Interviewer: The cysteine stands out in this site. Where does it sit?

Designer: On a helix of the target, the ribonuclease VapC from Nitrospirota, with hydrophobic residues and glutamates nearby. Every complex here is a model, and every binding outcome is a prediction drawn from those models.

Interviewer: Here is the target sequence: MPDYLLDTTIIIDHLRDKSGVPELLERFCSEGGLLCCTPVNIVEVYAGMRDKEKAATDEFLNSLEYYDISREIAGLAGELKRKYSKKGVTLSTPDVLIAATAIKKHLTLVTNNPKHFPIEGLMIYSYER

And here is the starting antibody Fv: VH: EVQLLESGGGLVQPGGSLRLSCAASGFTIRSLLMNWVRQAPGKGLEWVSSIIVYSGTTYYADSLKGRFTISRDNSKNTLYLQMNSLRAEDTAVYYCARLGNNRRNIWGQGTLVTVSS VL: QSVLTQPPSASGTPGQRVTISCTGTSSIFDRFSQVSWYQQLPGTAPKLLIYGNIRRASGVPNRFSGSKSGTSASLAISGLRSEDFADYYCGTWDSSGKRWVFGGGTRLEIK

How do we refer to positions?

Designer: Numbering runs sequentially along each chain, with no antibody scheme. Binder residues are marked heavy or light, and all others belong to the target.

Interviewer: Light Q34, in CDR-L1, rests against target M1. Could Q34F weaken the interaction?

Designer: Unlikely; it is predicted to strengthen it, and this variant becomes the running best. Yet the phenylalanine has no lasting target contact. Heavy N102 gains a hydrogen bond to the backbone of target G32, while heavy N101 stops leaning on that glycine. The benefit may be indirect, through a resettled CDR-H3.

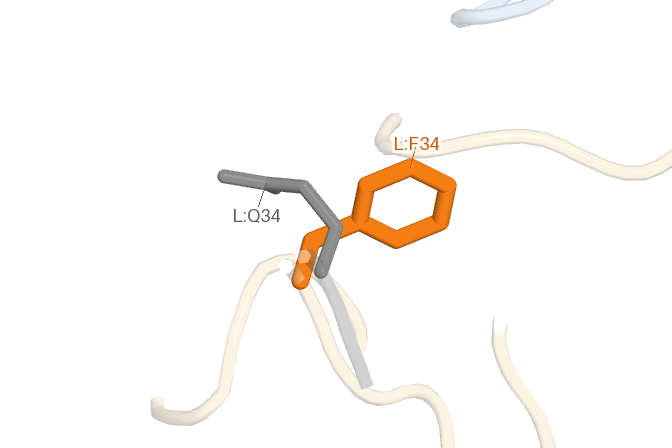
Light Q34F, with the old side chain gray and the new one orange; target residues, blue in these close-ups, are too distant to appear. In every panel, a dashed line is a polar contact in that particular model; the discussion ignores those that don't recur across predictions.

Interviewer: Heavy R30, in CDR-H1, now hydrogen-bonds to the backbone of target N62 and lies against S63. Which direction does binding move with R30K?

Designer: Downward, in the prediction, so we keep arginine. Lysine makes the same contacts, but heavy I52 loses target C29 and heavy S55 loses a hydrogen bond to E26. The cost seems to fall on CDR-H2, for no obvious reason.

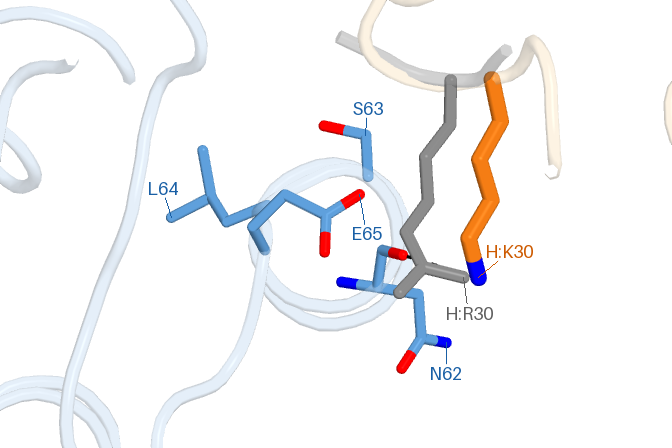
Heavy R30K beside target N62, S63, L64 and E65.

Interviewer: Do heavy L33I, R98Y, L99F and R104N together improve binding, or are they a liability?

Designer: Heavy L33, in CDR-H1, sits against target S30. In CDR-H3, heavy R98 grazes target L34, heavy L99 grazes G32, and heavy R104 forms a salt bridge with D3. The set is a severe predicted liability and is dropped. No reliable pose emerges. Asparagine cannot replace the salt bridge, and the new rings may crowd the loop, but no single mutation can be blamed.

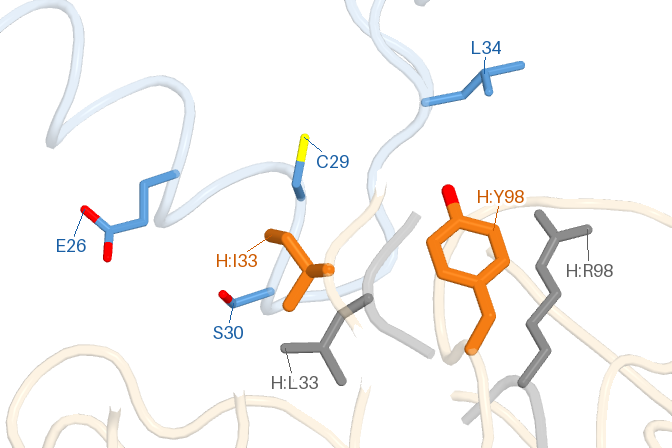
Heavy L33I and R98Y near target E26, C29, S30 and L34.

Interviewer: Heavy G100, in CDR-H3, just brushes target E31 and G32. Tell me what G100I does to affinity.

Designer: It lowers predicted affinity sharply, so glycine stays. The model cannot place this variant with confidence. There may be no room for a branched side chain, or the loop may need a backbone shape that favors glycine.

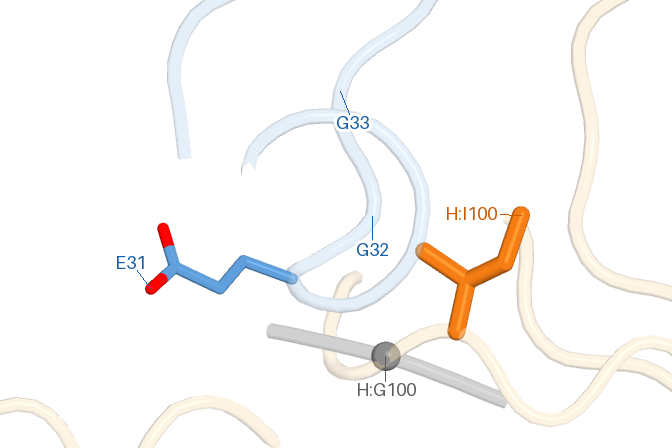
Heavy G100I next to target E31, G32 and G33.

Interviewer: Could heavy S31W, Y54K and Y59I weaken the interaction?

Designer: Heavy S31, in CDR-H1, skims target C29, G33, L34, L35 and S63. In CDR-H2, heavy Y54 nestles against target H14, C29, L35 and F60, and heavy Y59 grazes E26. Yes, the trio is expected to weaken it greatly, and is discarded. The pose is uncertain. Plausibly lysine suits that largely hydrophobic patch poorly and tryptophan overfills the serine's space, though their effects cannot be separated.

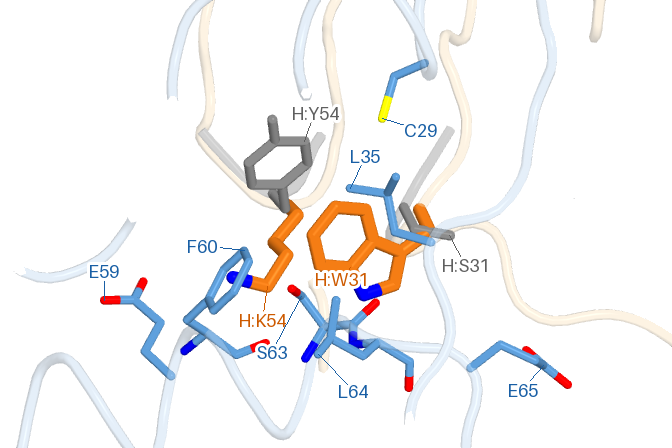
Heavy Y54K and S31W, overlaid on the earlier pose, with target residues including C29, L35, F60 and S63.

Interviewer: Heavy N101, in CDR-H3, lies against target M1 and makes backbone-to-backbone hydrogen bonds with M1 and E31. Which way does binding move with N101T?

Designer: The prediction moves down, and the running best stands. Threonine only grazes target G32, and heavy N102 loses its bond there. New contacts appear, from heavy S31 to target S63, light F34 to M1, and a salt bridge from heavy R104 to E65, but evidently do not compensate. Branching so near the backbone may disturb the loop's hydrogen bonding.

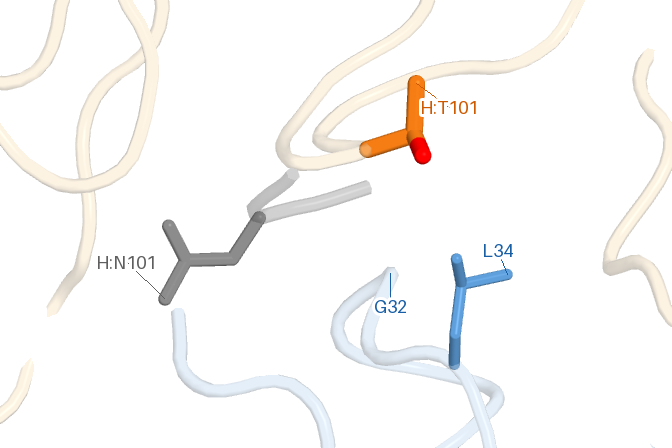
Heavy N101T with target G32 and L34.

Interviewer: Are heavy T28S, Y54G and S55T an improvement or a liability?

Designer: Heavy T28, in CDR-H1, is at the fringe of target E65, heavy Y54 covers the patch around C29, and heavy S55 hydrogen-bonds to E26. The model makes them a major liability, and they are left behind. No trustworthy complex forms. Losing the whole tyrosine side chain is my main suspect, since the other mutations are conservative, but it is not isolated here.

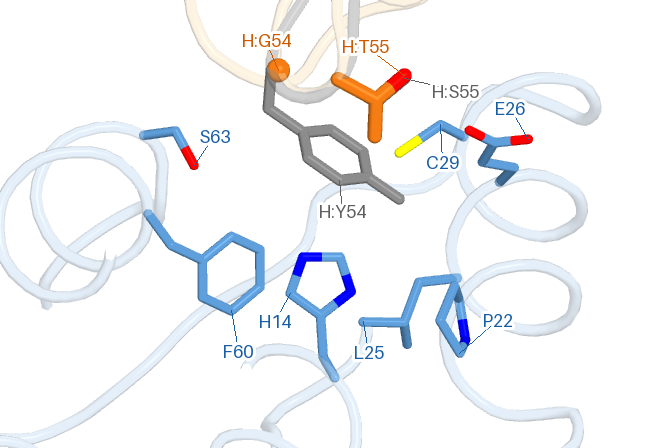
Heavy Y54G and S55T, overlaid on the earlier pose, near target H14, E26, C29 and F60.

Interviewer: Tell me what heavy S31G, L32V and R104T do to affinity.

Designer: Heavy S31 has only light contacts, its neighbor heavy L32 leans on target L34, and heavy R104 pairs with D3. Computed affinity falls steeply, so none is kept. Without a dependable pose, I can only suggest that smaller CDR-H1 side chains and a lost charge pair remove too much support.

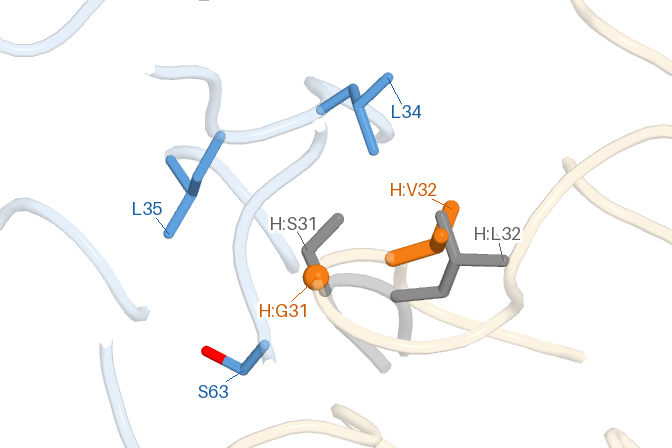
Heavy S31G and L32V facing target L34, L35 and S63.

Interviewer: Could heavy Y54D alone weaken the interaction, with the tyrosine touching target H14, C29, L35 and F60?

Designer: Yes, the predicted weakening is large, and tyrosine stays. The binder finds no convincing placement, and here one mutation is responsible. Aspartate is short and charged, so it probably cannot cover the hydrophobic surface as the ring does, and nearby target E26 may repel it.

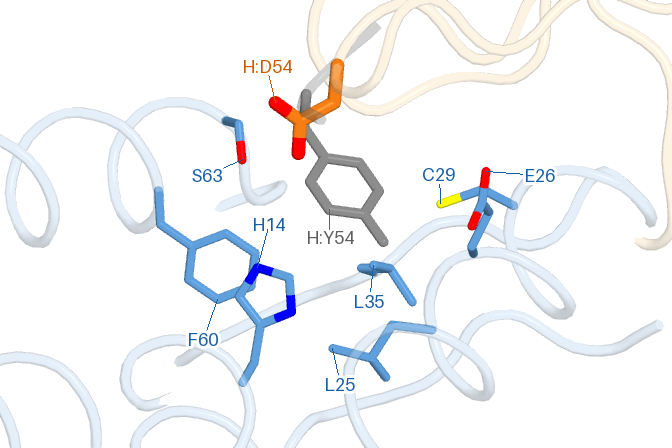
Heavy Y54D among target residues including H14, E26, C29, L35 and F60.

Interviewer: Which direction does binding move with heavy R30K, N101Y and R103E plus light D30G?

Designer: Heavy R30 holds target N62 and S63, and heavy N101 holds M1 and E31. Heavy R103 in CDR-H3 and light D30 in CDR-L1 have no stable target partners. Predicted binding moves upward, and all four enter the running best.

Heavy Y101 lies against both target M1 and E31, keeping the backbone bond to E31 but not to M1. Heavy K30 keeps the arginine's contacts and also leans on N62. The other two still make no steady contact. Heavy L32 loses target L34, heavy I52 loses C29, and heavy S55 loses its E26 bond. The tyrosine's broad surface may help, but the credit belongs to the group, especially as R30K alone fares worse.

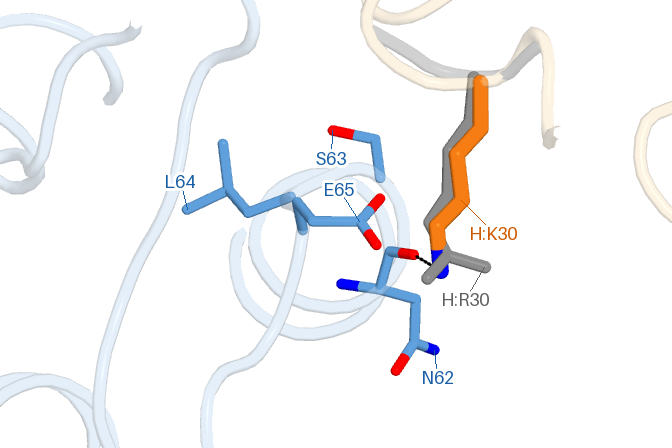
Heavy R30K alongside target N62, S63, L64 and E65.

Interviewer: Heavy L33 rests on target S30. Does L33A improve binding, or is it a liability?

Designer: It's a predicted liability, so leucine remains. Alanine scarcely reaches target C29 and S30. Heavy S31 picks up contact with L35 and hydrogen bonds to the backbones of L35 and S63, but these apparently cannot make up for the leucine's bulk against the helix.

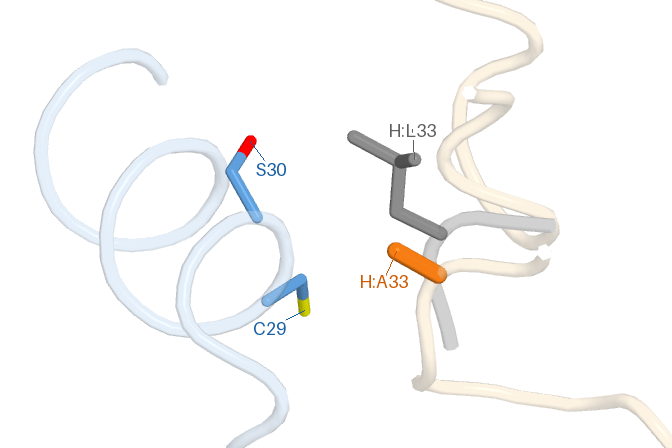
Heavy L33A opposite target C29 and S30.

Interviewer: Light I28, I54 and S95, in CDR-L1, L2 and L3 respectively, have no regular target contact. Tell me what I28V, I54N and S95R do to affinity.

Designer: They raise it in the model, and this becomes the running best. Light R95 forms a salt bridge with target E31 and lies against R27, despite their shared positive charge. The other two stay out of contact. Heavy S55 regains its bond to target E26, heavy T57 settles against E26, and light W93 against E31, while heavy Y54 loses H14. The salt bridge is a plausible cause, though the three are only seen together.

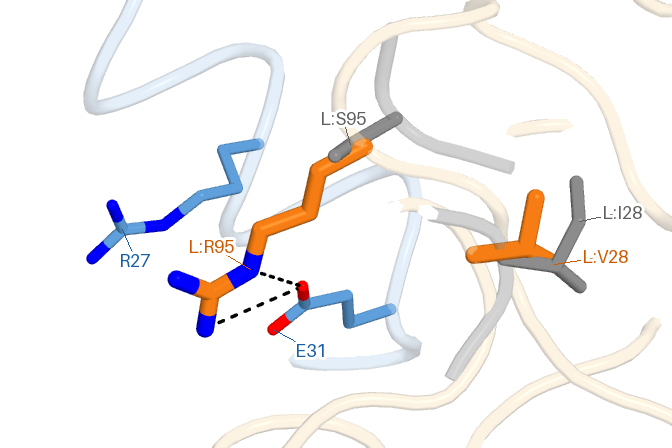
Light S95R and I28V, with target R27 and E31.

Interviewer: Heavy G100 still brushes target E31 and G32. Could G100R weaken the interaction?

Designer: Yes, it is expected to weaken it severely, and is rejected. Despite the nearby glutamate, no credible pose results. With isoleucine faring similarly, space or backbone shape probably matters more here than charge.

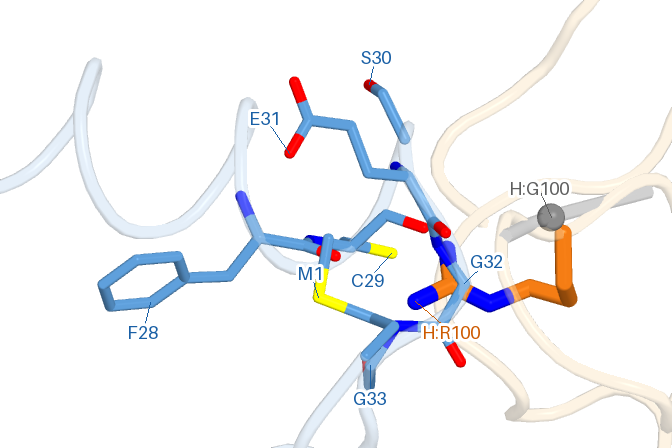
Heavy G100R, overlaid on the earlier pose, near target S30, E31, G32 and G33.

Interviewer: Where does binding go with heavy L32D, Y54T and S55F plus light W93R?

Designer: Heavy L32 now only grazes target C29 and L34. Heavy Y54 covers C29, L35 and F60, heavy S55 bonds to E26, and light W93, in CDR-L3, lies over S30 and E31. Predicted binding goes far down, so the running best holds. The placement is unreliable. Two aromatic contacts and a hydrogen-bonding hydroxyl are removed at once, and any of those losses could contribute.

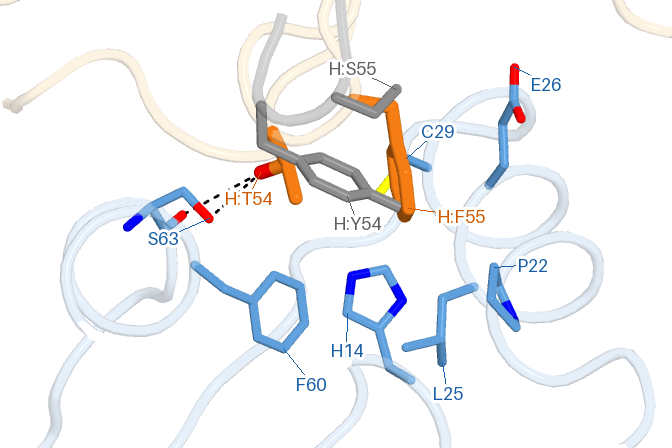
Heavy Y54T and S55F near target H14, E26, C29 and F60.

Interviewer: Do heavy Y54V, G100L and N102K help or hurt?

Designer: Heavy Y54 sits on its usual patch, heavy G100 skirts target E31 and G32, and heavy N102 bonds to the G32 backbone. They hurt badly in the prediction and are not adopted. The model offers no firm pose. Valine may be too small to replace the ring and leucine too large to replace glycine, but this variant cannot apportion the loss.

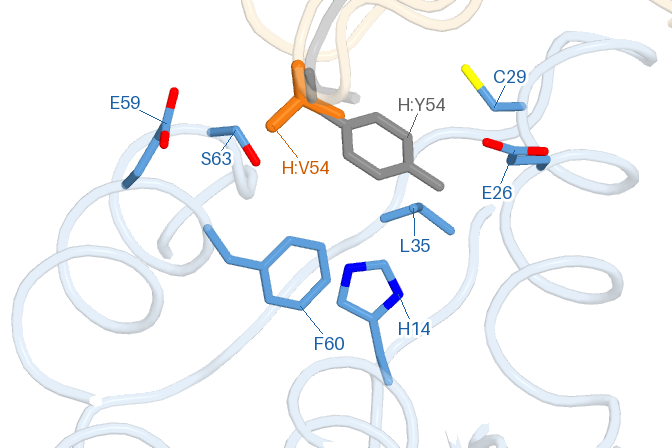
Heavy Y54V, overlaid on the earlier pose, with target residues including C29, L35 and F60.

Interviewer: Which design comes out best overall?

Designer: The one carrying heavy R30K, N101Y and R103E with light I28V, D30G, Q34F, I54N and S95R. Its predicted binding is far better than the start's, and its modeled interface is confident.

Its sequence is: VH: EVQLLESGGGLVQPGGSLRLSCAASGFTIKSLLMNWVRQAPGKGLEWVSSIIVYSGTTYYADSLKGRFTISRDNSKNTLYLQMNSLRAEDTAVYYCARLGYNERNIWGQGTLVTVSS VL: QSVLTQPPSASGTPGQRVTISCTGTSSVFGRFSFVSWYQQLPGTAPKLLIYGNNRRASGVPNRFSGSKSGTSASLAISGLRSEDFADYYCGTWDRSGKRWVFGGGTRLEIK

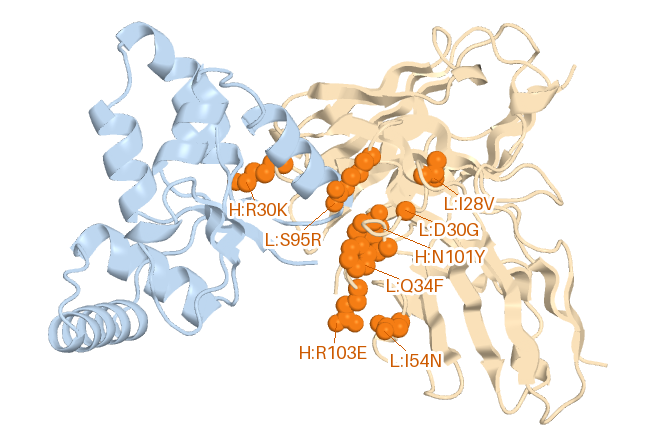
The whole final complex, with the target pale blue, the binder pale orange and side chains that differ from the start as orange spheres.

Interviewer: So what does this target want from a binder?

Designer: The predictions favor tyrosine at heavy 54 over target C29, L35 and F60, leucine at heavy 33 against C29 and S30, and glycine at heavy 100. Single mutations support each of these.

Other preferences rest on modeled contacts and grouped mutations. Small hydroxyl side chains at heavy 55 and 57 bond to target E26. Heavy Y101 and light W93 lay rings against E31, while arginines at light 95 and heavy 104 pair with E31 and D3. Heavy K30, heavy N102 and light W100 bond to the target backbone at N62, G32 and S30 respectively.

The models argue against small or charged replacements at heavy 54, bulk at heavy 100, alanine at heavy 33 and threonine at heavy 101.